Engineer: The target is bacterial ribose 5-phosphate isomerase B, and the site spans parts of its helices, strands and loops. The binder is a two-helix minibinder.

Target sequence: MTAETIAIASDHAGYDLKASLKEMLEGEGRAVLDLGTDGRESVDYPDFADVIAAALKDGRAQRGILICGTGIGISIAANRHRHVRAALCHDITTARLSRQHNDANVLVLGARTTGIEVARDCAATFLATPYEGGRHARRVAKLG

Starting binder: SKLEKFIRNYEAAIESWLEFIESLENDPDPDYNMARMLKHAVAESQARLAELRAELAELRARQ

Here is the predicted structure of the unmutated complex.
């Protein structure tokens, strides 16, 4: 098994949260592909959704994390890509179920709507939770 | 060690990401904006790897 690579990106509103999650993931020995932003200027969040989608499509990253102010816009943008199953999560329960039931491959967080400790718990739970398959597979298949 | 494993993980990831960039540039319809974003990310990762290697060398010098 090769090292797990996590692609992470945010707009400027998510910059600090992205940096915190990157530190956590690196502390766990994971290589992190940080696709921006650098946090200096206003940026267009759909560009970051697109680059995460490309990384997942080519198999260079297994999971992605996307962050903006509320998470709503970037999740909409990411889900335009049929191979992406982006889940906007606000607690451990949504993070776990998005994996177990929906085979979500991108975690989305809102930096202004999610406290730092909840965001870290969501990321840890999302990355640790396997997809259940089984009866969920038929419904998930309709998404892509 | 933990640091040695982390270095190996970064080395493997950087190699994979460089192959990805090459693939994007060699595509019949190249996505140069995507390649530019990935090149920036890889450069940051290479700098991080250099820091980790320096840290490992310092730890070994203290043994």
């Amino acid at each position: 098994m090769t090292a797990e690579t996590i692609a992470i990106a945010s707009d400027h509103a998510g910059y600090d949260l992205k940096a915190s999650l990157k530190e956590m993931l690196e502390g766990e020995g994971r290589a992190v592909l940080d696709l921006g932003t650098d946090g200096r200027e206003s940026v267009d969040y759909p560009d970051f959704a697109d680059v995460i989608a490309a990384a997942l499509k080519d198999g260079r990253a297994q999971r992605g994390i996307l962050i903006c102010g509320t998470g709503i816009g970037i999740s909409i943008a990411a889900n335009r890509h049929r191979h992406v199953r982006a889940a906007l999560c606000h607690d451990i329960t949504t993070a776990r179920l998005s994996r177990q039931h929906n085979d979500a491959n991108v975690l989305v967080l809102g930096a202004r709507t999610t406290g730092i400790e909840v965001a870290r718990d969501c990321a840890a739970t999302f990355l640790a939770t396997p997809y259940e398959g089984g009866r969920h597979a038929r419904r998930v298949a309709k998404l892509g | 060690s933990k640091l040695e494993k982390f270095i190996r993980n970064y080395e493997a990831a950087i190699e994979s990401w460089l192959e990805f960039i090459e693939s994007l540039e060699n595509d019949p319809d190249p996505d140069y904006n995507m390649a530019r974003m990935l090149k920036h990310a890889v450069a940051e990762s290479q700098a991080r790897l250099a820091e980790l290697r320096a840290e490992l060398a310092e730890l070994r010098a203290r043994q």

How do they meet?

Analyst: Every structure and binding outcome here is predicted; nothing is measured. Binder helix 1 runs from target E26 and G29, across the strand carrying V32 and L33, to A54, A55, D58 and R60. Helix 2 covers target L35, F48 and V51 and reaches back to E26. Each variant is made from, and compared with, the best design so far, called the template.

Engineer: What does K2F/Y10Q do? In helix 1, K2 has no steady partner, while Y10 hydrogen-bonds to target E26 and lies against A31.

Analyst: The pair is expected to reduce affinity. The binder can no longer be placed reliably. Losing the tyrosine ring may be responsible, but the changes are not separated.

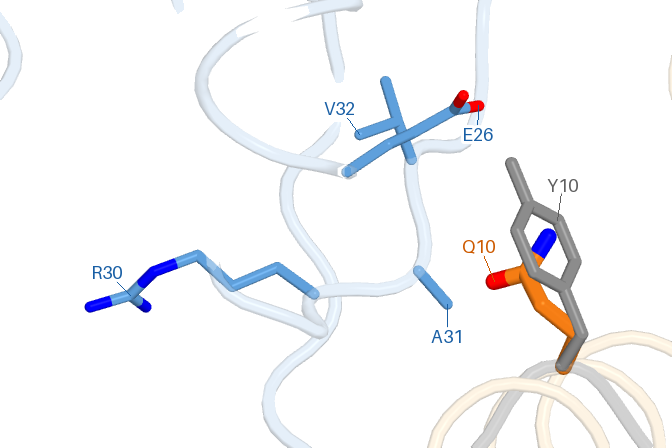
Y10Q, laid onto the template's pose near target E26, A31 and V32, with the old side chain gray, the new one orange and target residues blue. Each close-up shows one of several predicted models, with close polar atoms joined by dashes; only those that persist from model to model count as bonds in the text.

Engineer: And F6L? This helix 1 phenylalanine rests on target E26, G29 and R30.

Analyst: It is expected to enhance affinity greatly, and becomes the template. L6 keeps target E26 and G29. In helix 2, A41 gains target L33 and S45 hydrogen-bonds to the backbone of target V32, though L38 leaves target L35. The smaller side chain may let both helices settle against the strand.

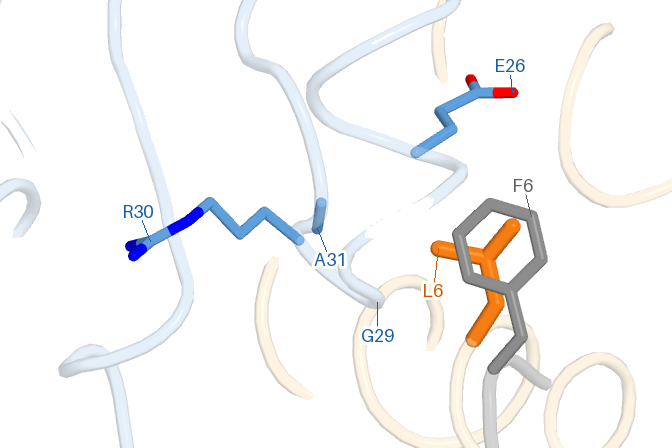
F6L beside target E26, G29 and R30.

Engineer: E19, in helix 1, only grazes target R60 in this template. What about E19L?

Analyst: Predicted affinity is essentially unchanged, so E19 stays. Leucine also just brushes R60, suggesting that charge matters little at this position.

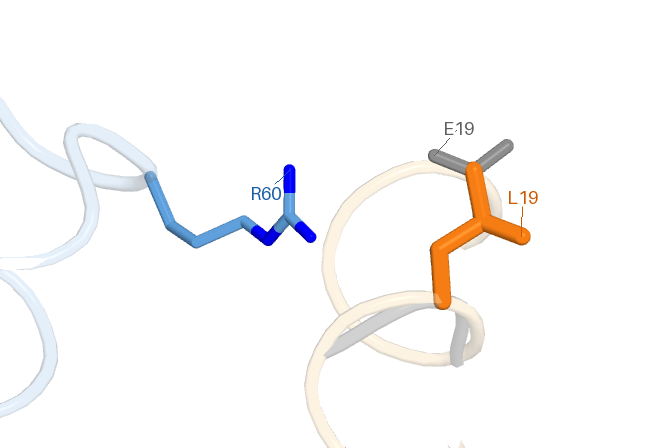
E19L beside target R60.

Engineer: Its neighbor F20 sits against target A54, A55, D58 and R60. How does F20I fare?

Analyst: The change is expected to reduce affinity. Isoleucine retains only R60, and binder S16 and S45 lose their hydrogen bonds to the target. A shorter, branched side chain probably cannot reach the alanine surface that the ring covers.

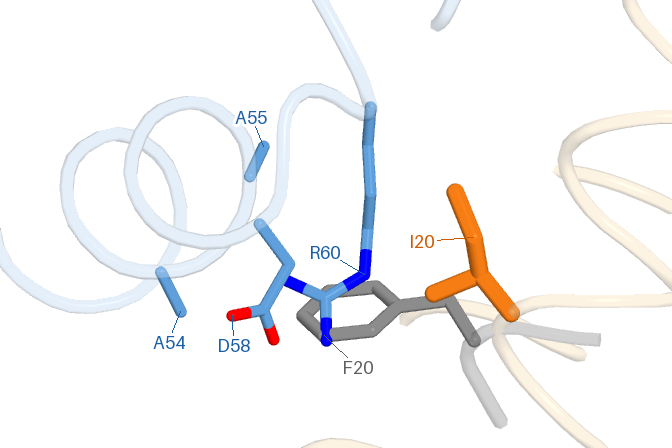
F20I with target A54, A55, D58 and R60.

Engineer: In helix 2, A41 nestles against target L33 and L35. What happens with A41F?

Analyst: A large reduction in affinity is expected. The ring lies on target D34, L35 and G36, while binder M37 loses target F48 and S45 loses its bond to target V32. The added bulk likely pushes helix 2 out of position.

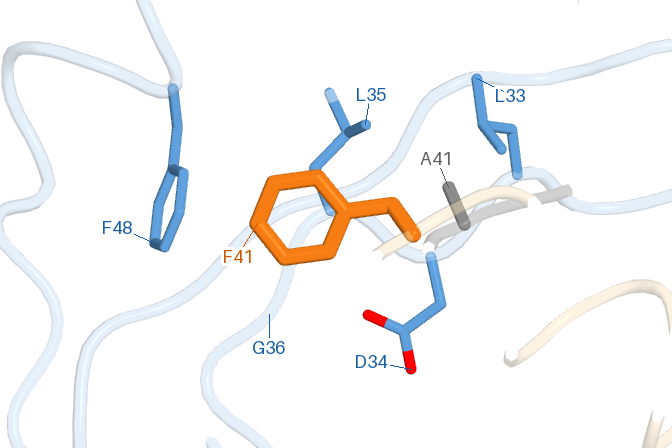
A41F among target L33, D34, L35, G36 and F48.

Engineer: Consider W17L/F20D in helix 1. W17 touches target T5, L33 and R60, and F20 covers the alanine patch beside target D58.

Analyst: Together they are expected to reduce affinity sharply. L17 keeps L33 and R60 but loses T5. D20 forms a salt bridge with target R60, yet leaves the alanines and sits near the like charge of D58. Lost nonpolar coverage and repulsion could both contribute.

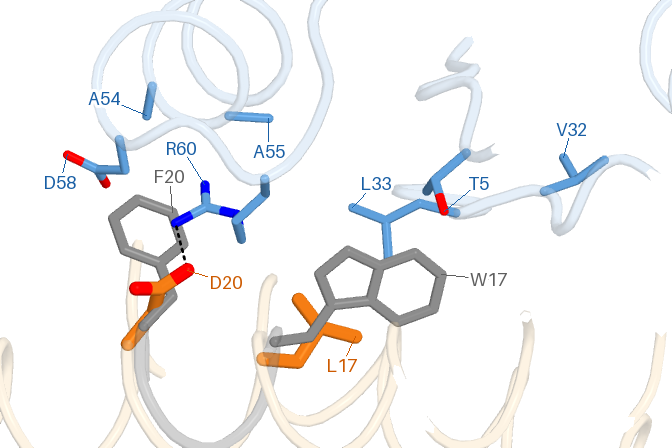
W17L/F20D with target T5, L33, A54, A55, D58 and R60.

Engineer: What of L6A/N9L? Early in helix 1, L6 contacts target E26 and G29, and N9 hydrogen-bonds to the G29 backbone.

Analyst: Expected affinity is reduced. A6 reaches only G29, and L9, whose side chain cannot hydrogen-bond, skims target E4, T5, G29 and A31. Binder K2 gains a bond to the backbone of target G27, and E44 a salt bridge with target K22, but these apparently do not compensate.

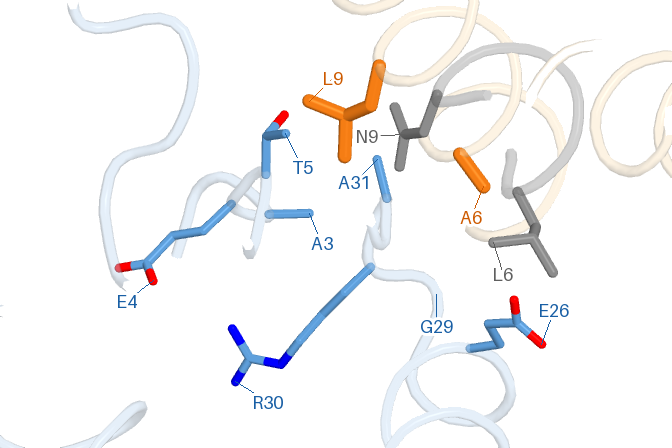
L6A/N9L near target E4, T5, E26, G29 and A31.

Engineer: And F20Q/H40E? F20 covers the target's alanine patch, and H40, in helix 2, hydrogen-bonds to target D38.

Analyst: This variant is expected to reduce affinity. Q20 hydrogen-bonds to target R60 but abandons the alanines, and E40 finds no steady partner, perhaps because D38 is also acidic. Either loss could matter.

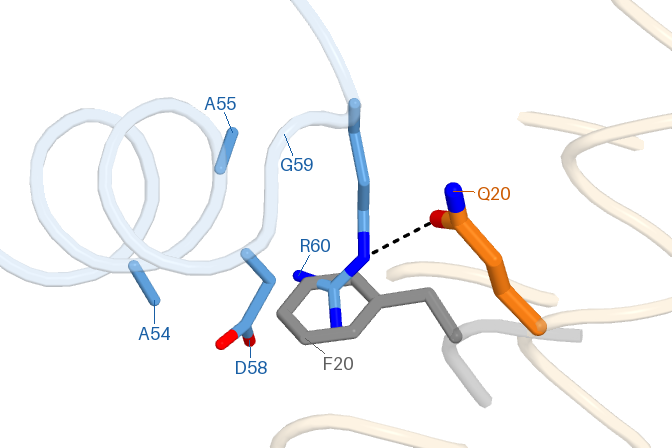
F20Q with target A54, A55, D58 and R60.

Engineer: How about L6Y, where the leucine leans on target E26 and G29?

Analyst: Affinity is expected to fall steeply. No dependable binding arrangement emerges, so contacts cannot explain it. Since phenylalanine also trails leucine, this spot may be too tight for an aromatic ring.

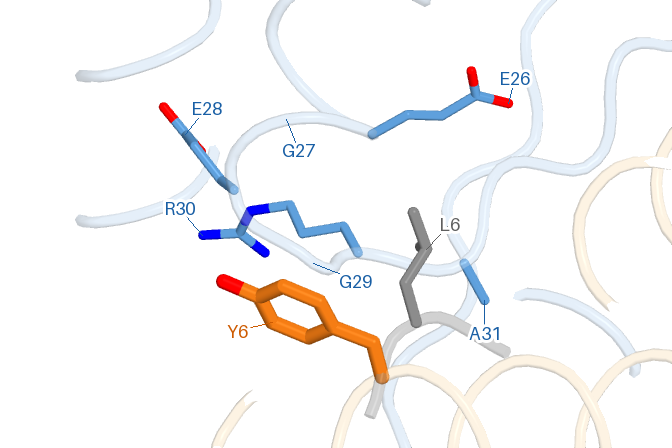
L6Y beside the target stretch from E26 to A31.

Engineer: R48, in helix 2, forms a salt bridge with target E26. What does R48P do?

Analyst: It is expected to reduce affinity greatly, and the binder's placement becomes uncertain. Proline removes the positive charge and lacks the backbone hydrogen a helix needs, so both the bridge and the fold may suffer.

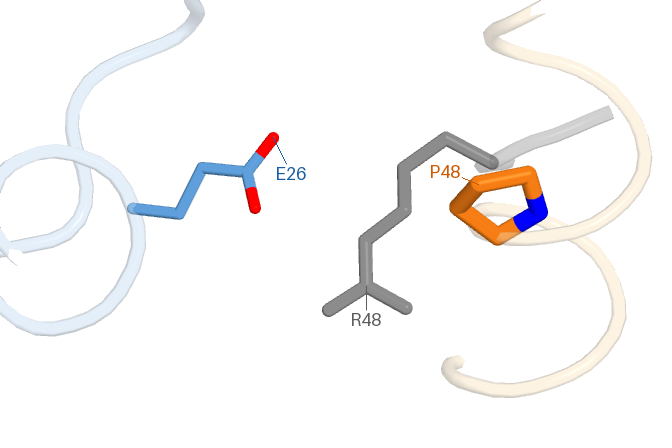
R48P opposite target E26.

Engineer: What if F20K replaces the ring lying on target A54, A55, D58 and R60?

Analyst: Reduced affinity is the prediction. Lysine runs along D58 and R60 but misses both alanines, as isoleucine, aspartate and glutamine do. A positive charge near D58 seems a poor substitute for covering them.

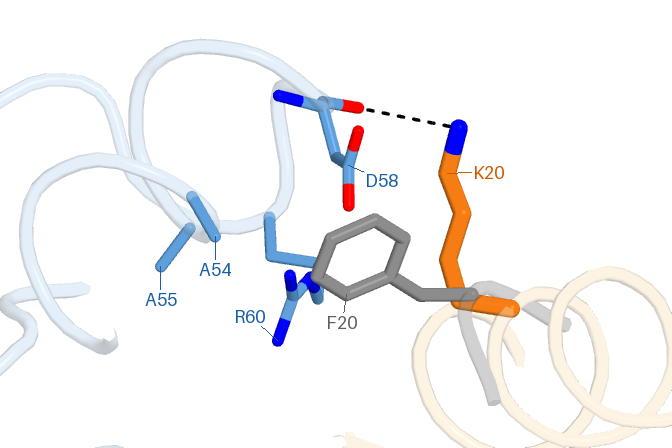
F20K with target A54, A55, D58 and R60.

Engineer: In the template, Y10 rests on target E26 and A31, and hydrogen-bonds to E26 and the V32 backbone. And Y10T?

Analyst: That change is expected to reduce affinity. Threonine scarcely reaches A31, and binder S45 also loses its bond to V32. Threonine has a hydroxyl too, but is probably too short to deliver it.

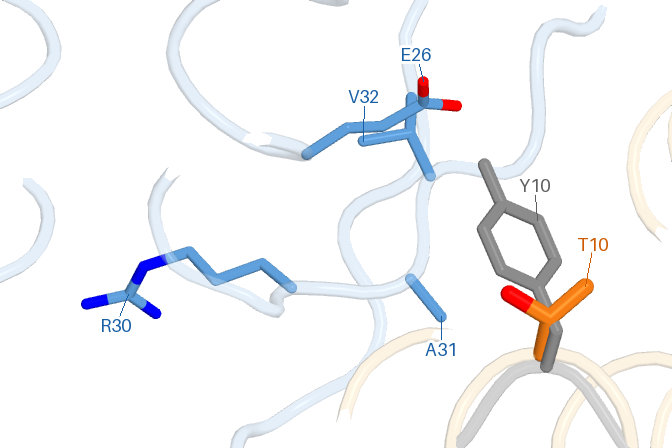
Y10T near target E26, A31 and V32.

Engineer: What about W17R, at the tryptophan spanning target T5, L33 and R60?

Analyst: Predicted affinity is much reduced, with no trustworthy bound geometry to inspect. Plausibly, a positive charge is unwelcome between nonpolar L33 and positive R60, where the broad indole ring fits.

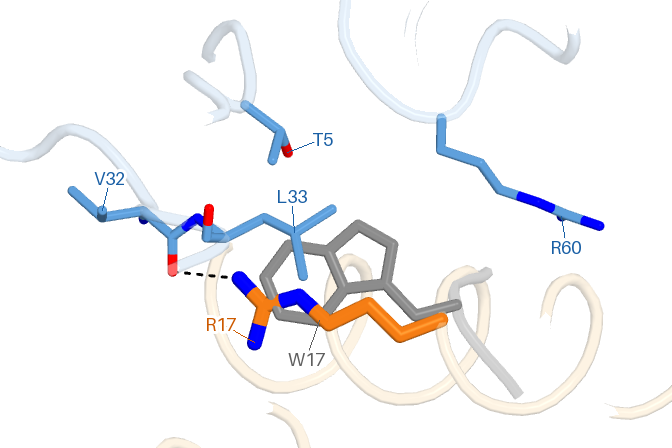
W17R with target T5, V32, L33 and R60.

Engineer: Take Y10K/S16M in helix 1. Y10 bonds to target E26 and V32, and S16 has a backbone hydrogen bond with target R60.

Analyst: The pair is expected to reduce affinity severely. The complex is too uncertain to read contacts from. The result agrees with the other Y10 replacements, though methionine's share is unknown.

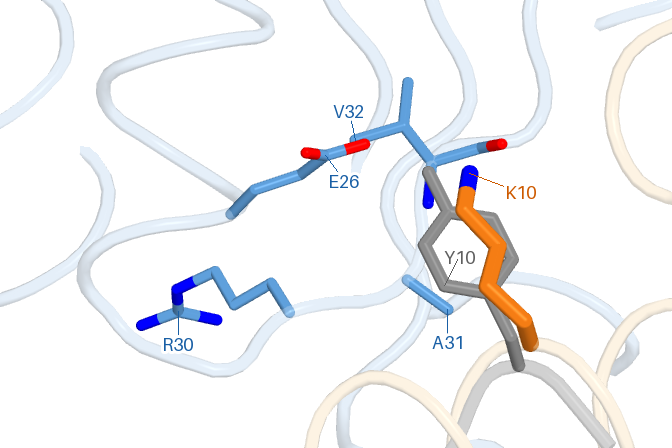
Y10K, laid onto the template's pose near target E26, A31 and V32.

Engineer: And L6V/F20M? L6 meets target E26 and G29, while F20 meets the patch around target A54 and A55.

Analyst: A large drop in affinity is expected, and the binder has no convincing position on the target. Altering both sites may loosen helix 1 at each end of its contact surface, but neither change can be singled out.

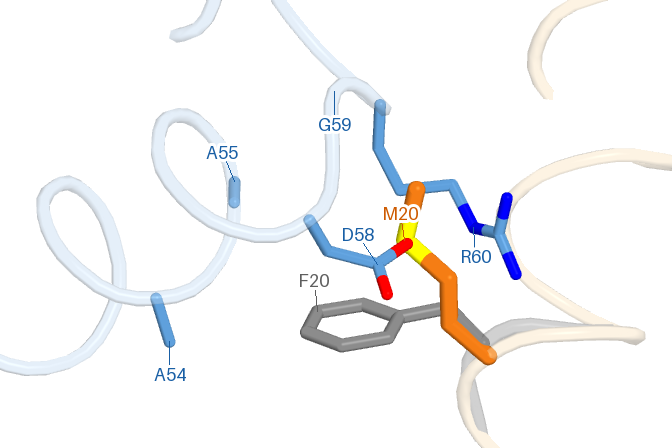
F20M, laid onto the template's pose near target A54, A55, D58 and R60.

Engineer: What does S16A do, given the serine's backbone hydrogen bond with target R60?

Analyst: Expected affinity stays about level, and the template keeps S16. Alanine preserves the bond and rests against R60. Because that bond uses the backbone, the hydroxyl appears dispensable.

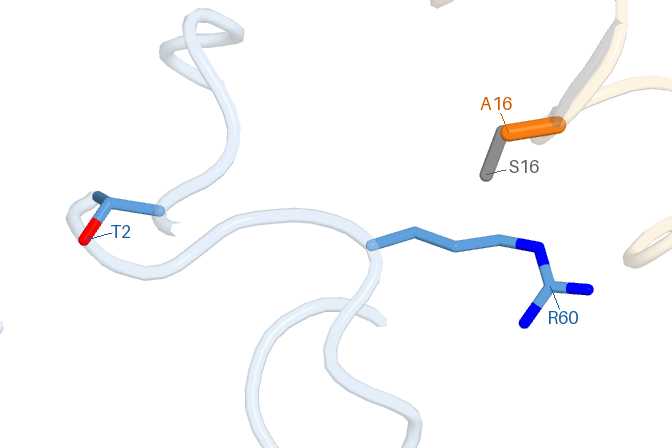
S16A near target T2 and R60.

Engineer: In helix 2, S45 hydrogen-bonds to the backbone of target V32. How does S45A fare?

Analyst: It is expected to enhance affinity, and joins F6L in the template. Alanine gives up the bond and only brushes target L33, so the contacts do not explain the gain. It may help by favoring the helix, or by avoiding the cost of taking a hydroxyl out of water.

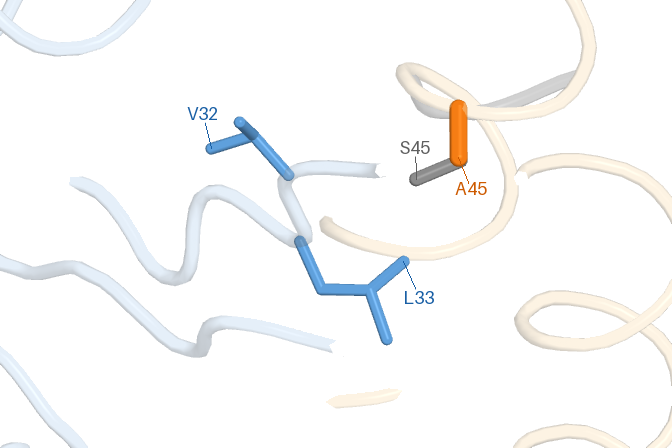
S45A beside target V32 and L33.

Engineer: What about S23E/L38A? S23, in helix 1, has no steady partner, and L38, in helix 2, touches target V51.

Analyst: Enhanced affinity is expected, and both changes are kept. E23 forms a salt bridge with target R60, despite lying near D58, while A38 grazes target L35. Binder Y10, H40 and A41 gain packing against target V32, L35 and D34, respectively. Meanwhile F20 loses target D58, M34 loses target A54, and H40 loses its bond to target D38. The new bridge, closer seating of helix 2, or both may be responsible.

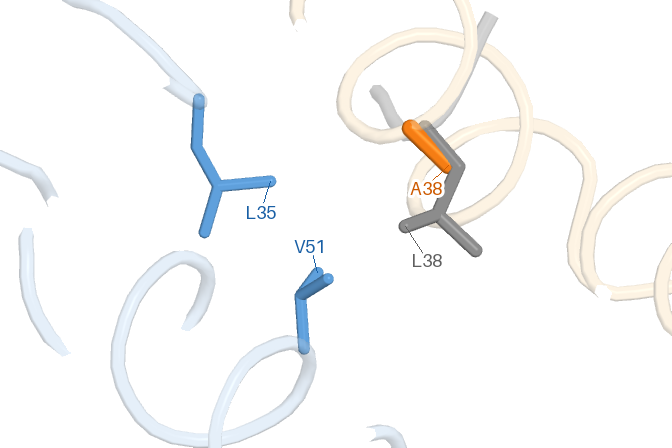
L38A near target L35 and V51.

Engineer: Which design is best overall?

Analyst: The one carrying F6L/S23E/L38A/S45A. Its interface is predicted with confidence, and these changes are expected to enhance affinity greatly over the start.

Final binder: SKLEKLIRNYEAAIESWLEFIEELENDPDPDYNMARMAKHAVAEAQARLAELRAELAELRARQ

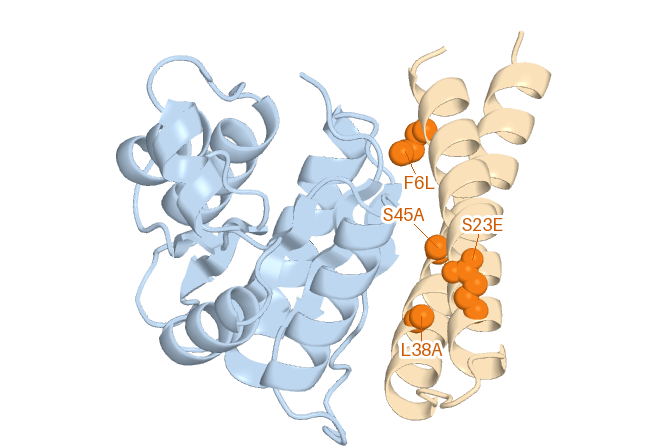
The whole final complex, with the target pale blue, the binder pale orange and side chains that differ from the start as orange spheres.

Engineer: So what does this target want from a binder?

Analyst: The predictions favor a helix 1 face built on leucine and aromatic rings. L6 fits against target E26 and G29, Y10 bonds to target E26 and the V32 backbone, W17 spans target L33 and R60, and F20 covers target A54 and A55. On helix 2, they favor alanines at 41 and 45 against the target strand, and R48 paired with target E26. E23 near target R60 and a small A38 are supported only as a pair. Binder M34 and M37 cover the area around target V51, but no variant tests them. Position 16 tolerates alanine, and 19 tolerates leucine.

The predictions argue against aromatic bulk at binder positions 6 and 41, proline at 48, and trading the rings at 10, 17 or 20 for smaller or charged side chains. A new polar bond to target R60 does not appear to make up for leaving the alanine patch uncovered.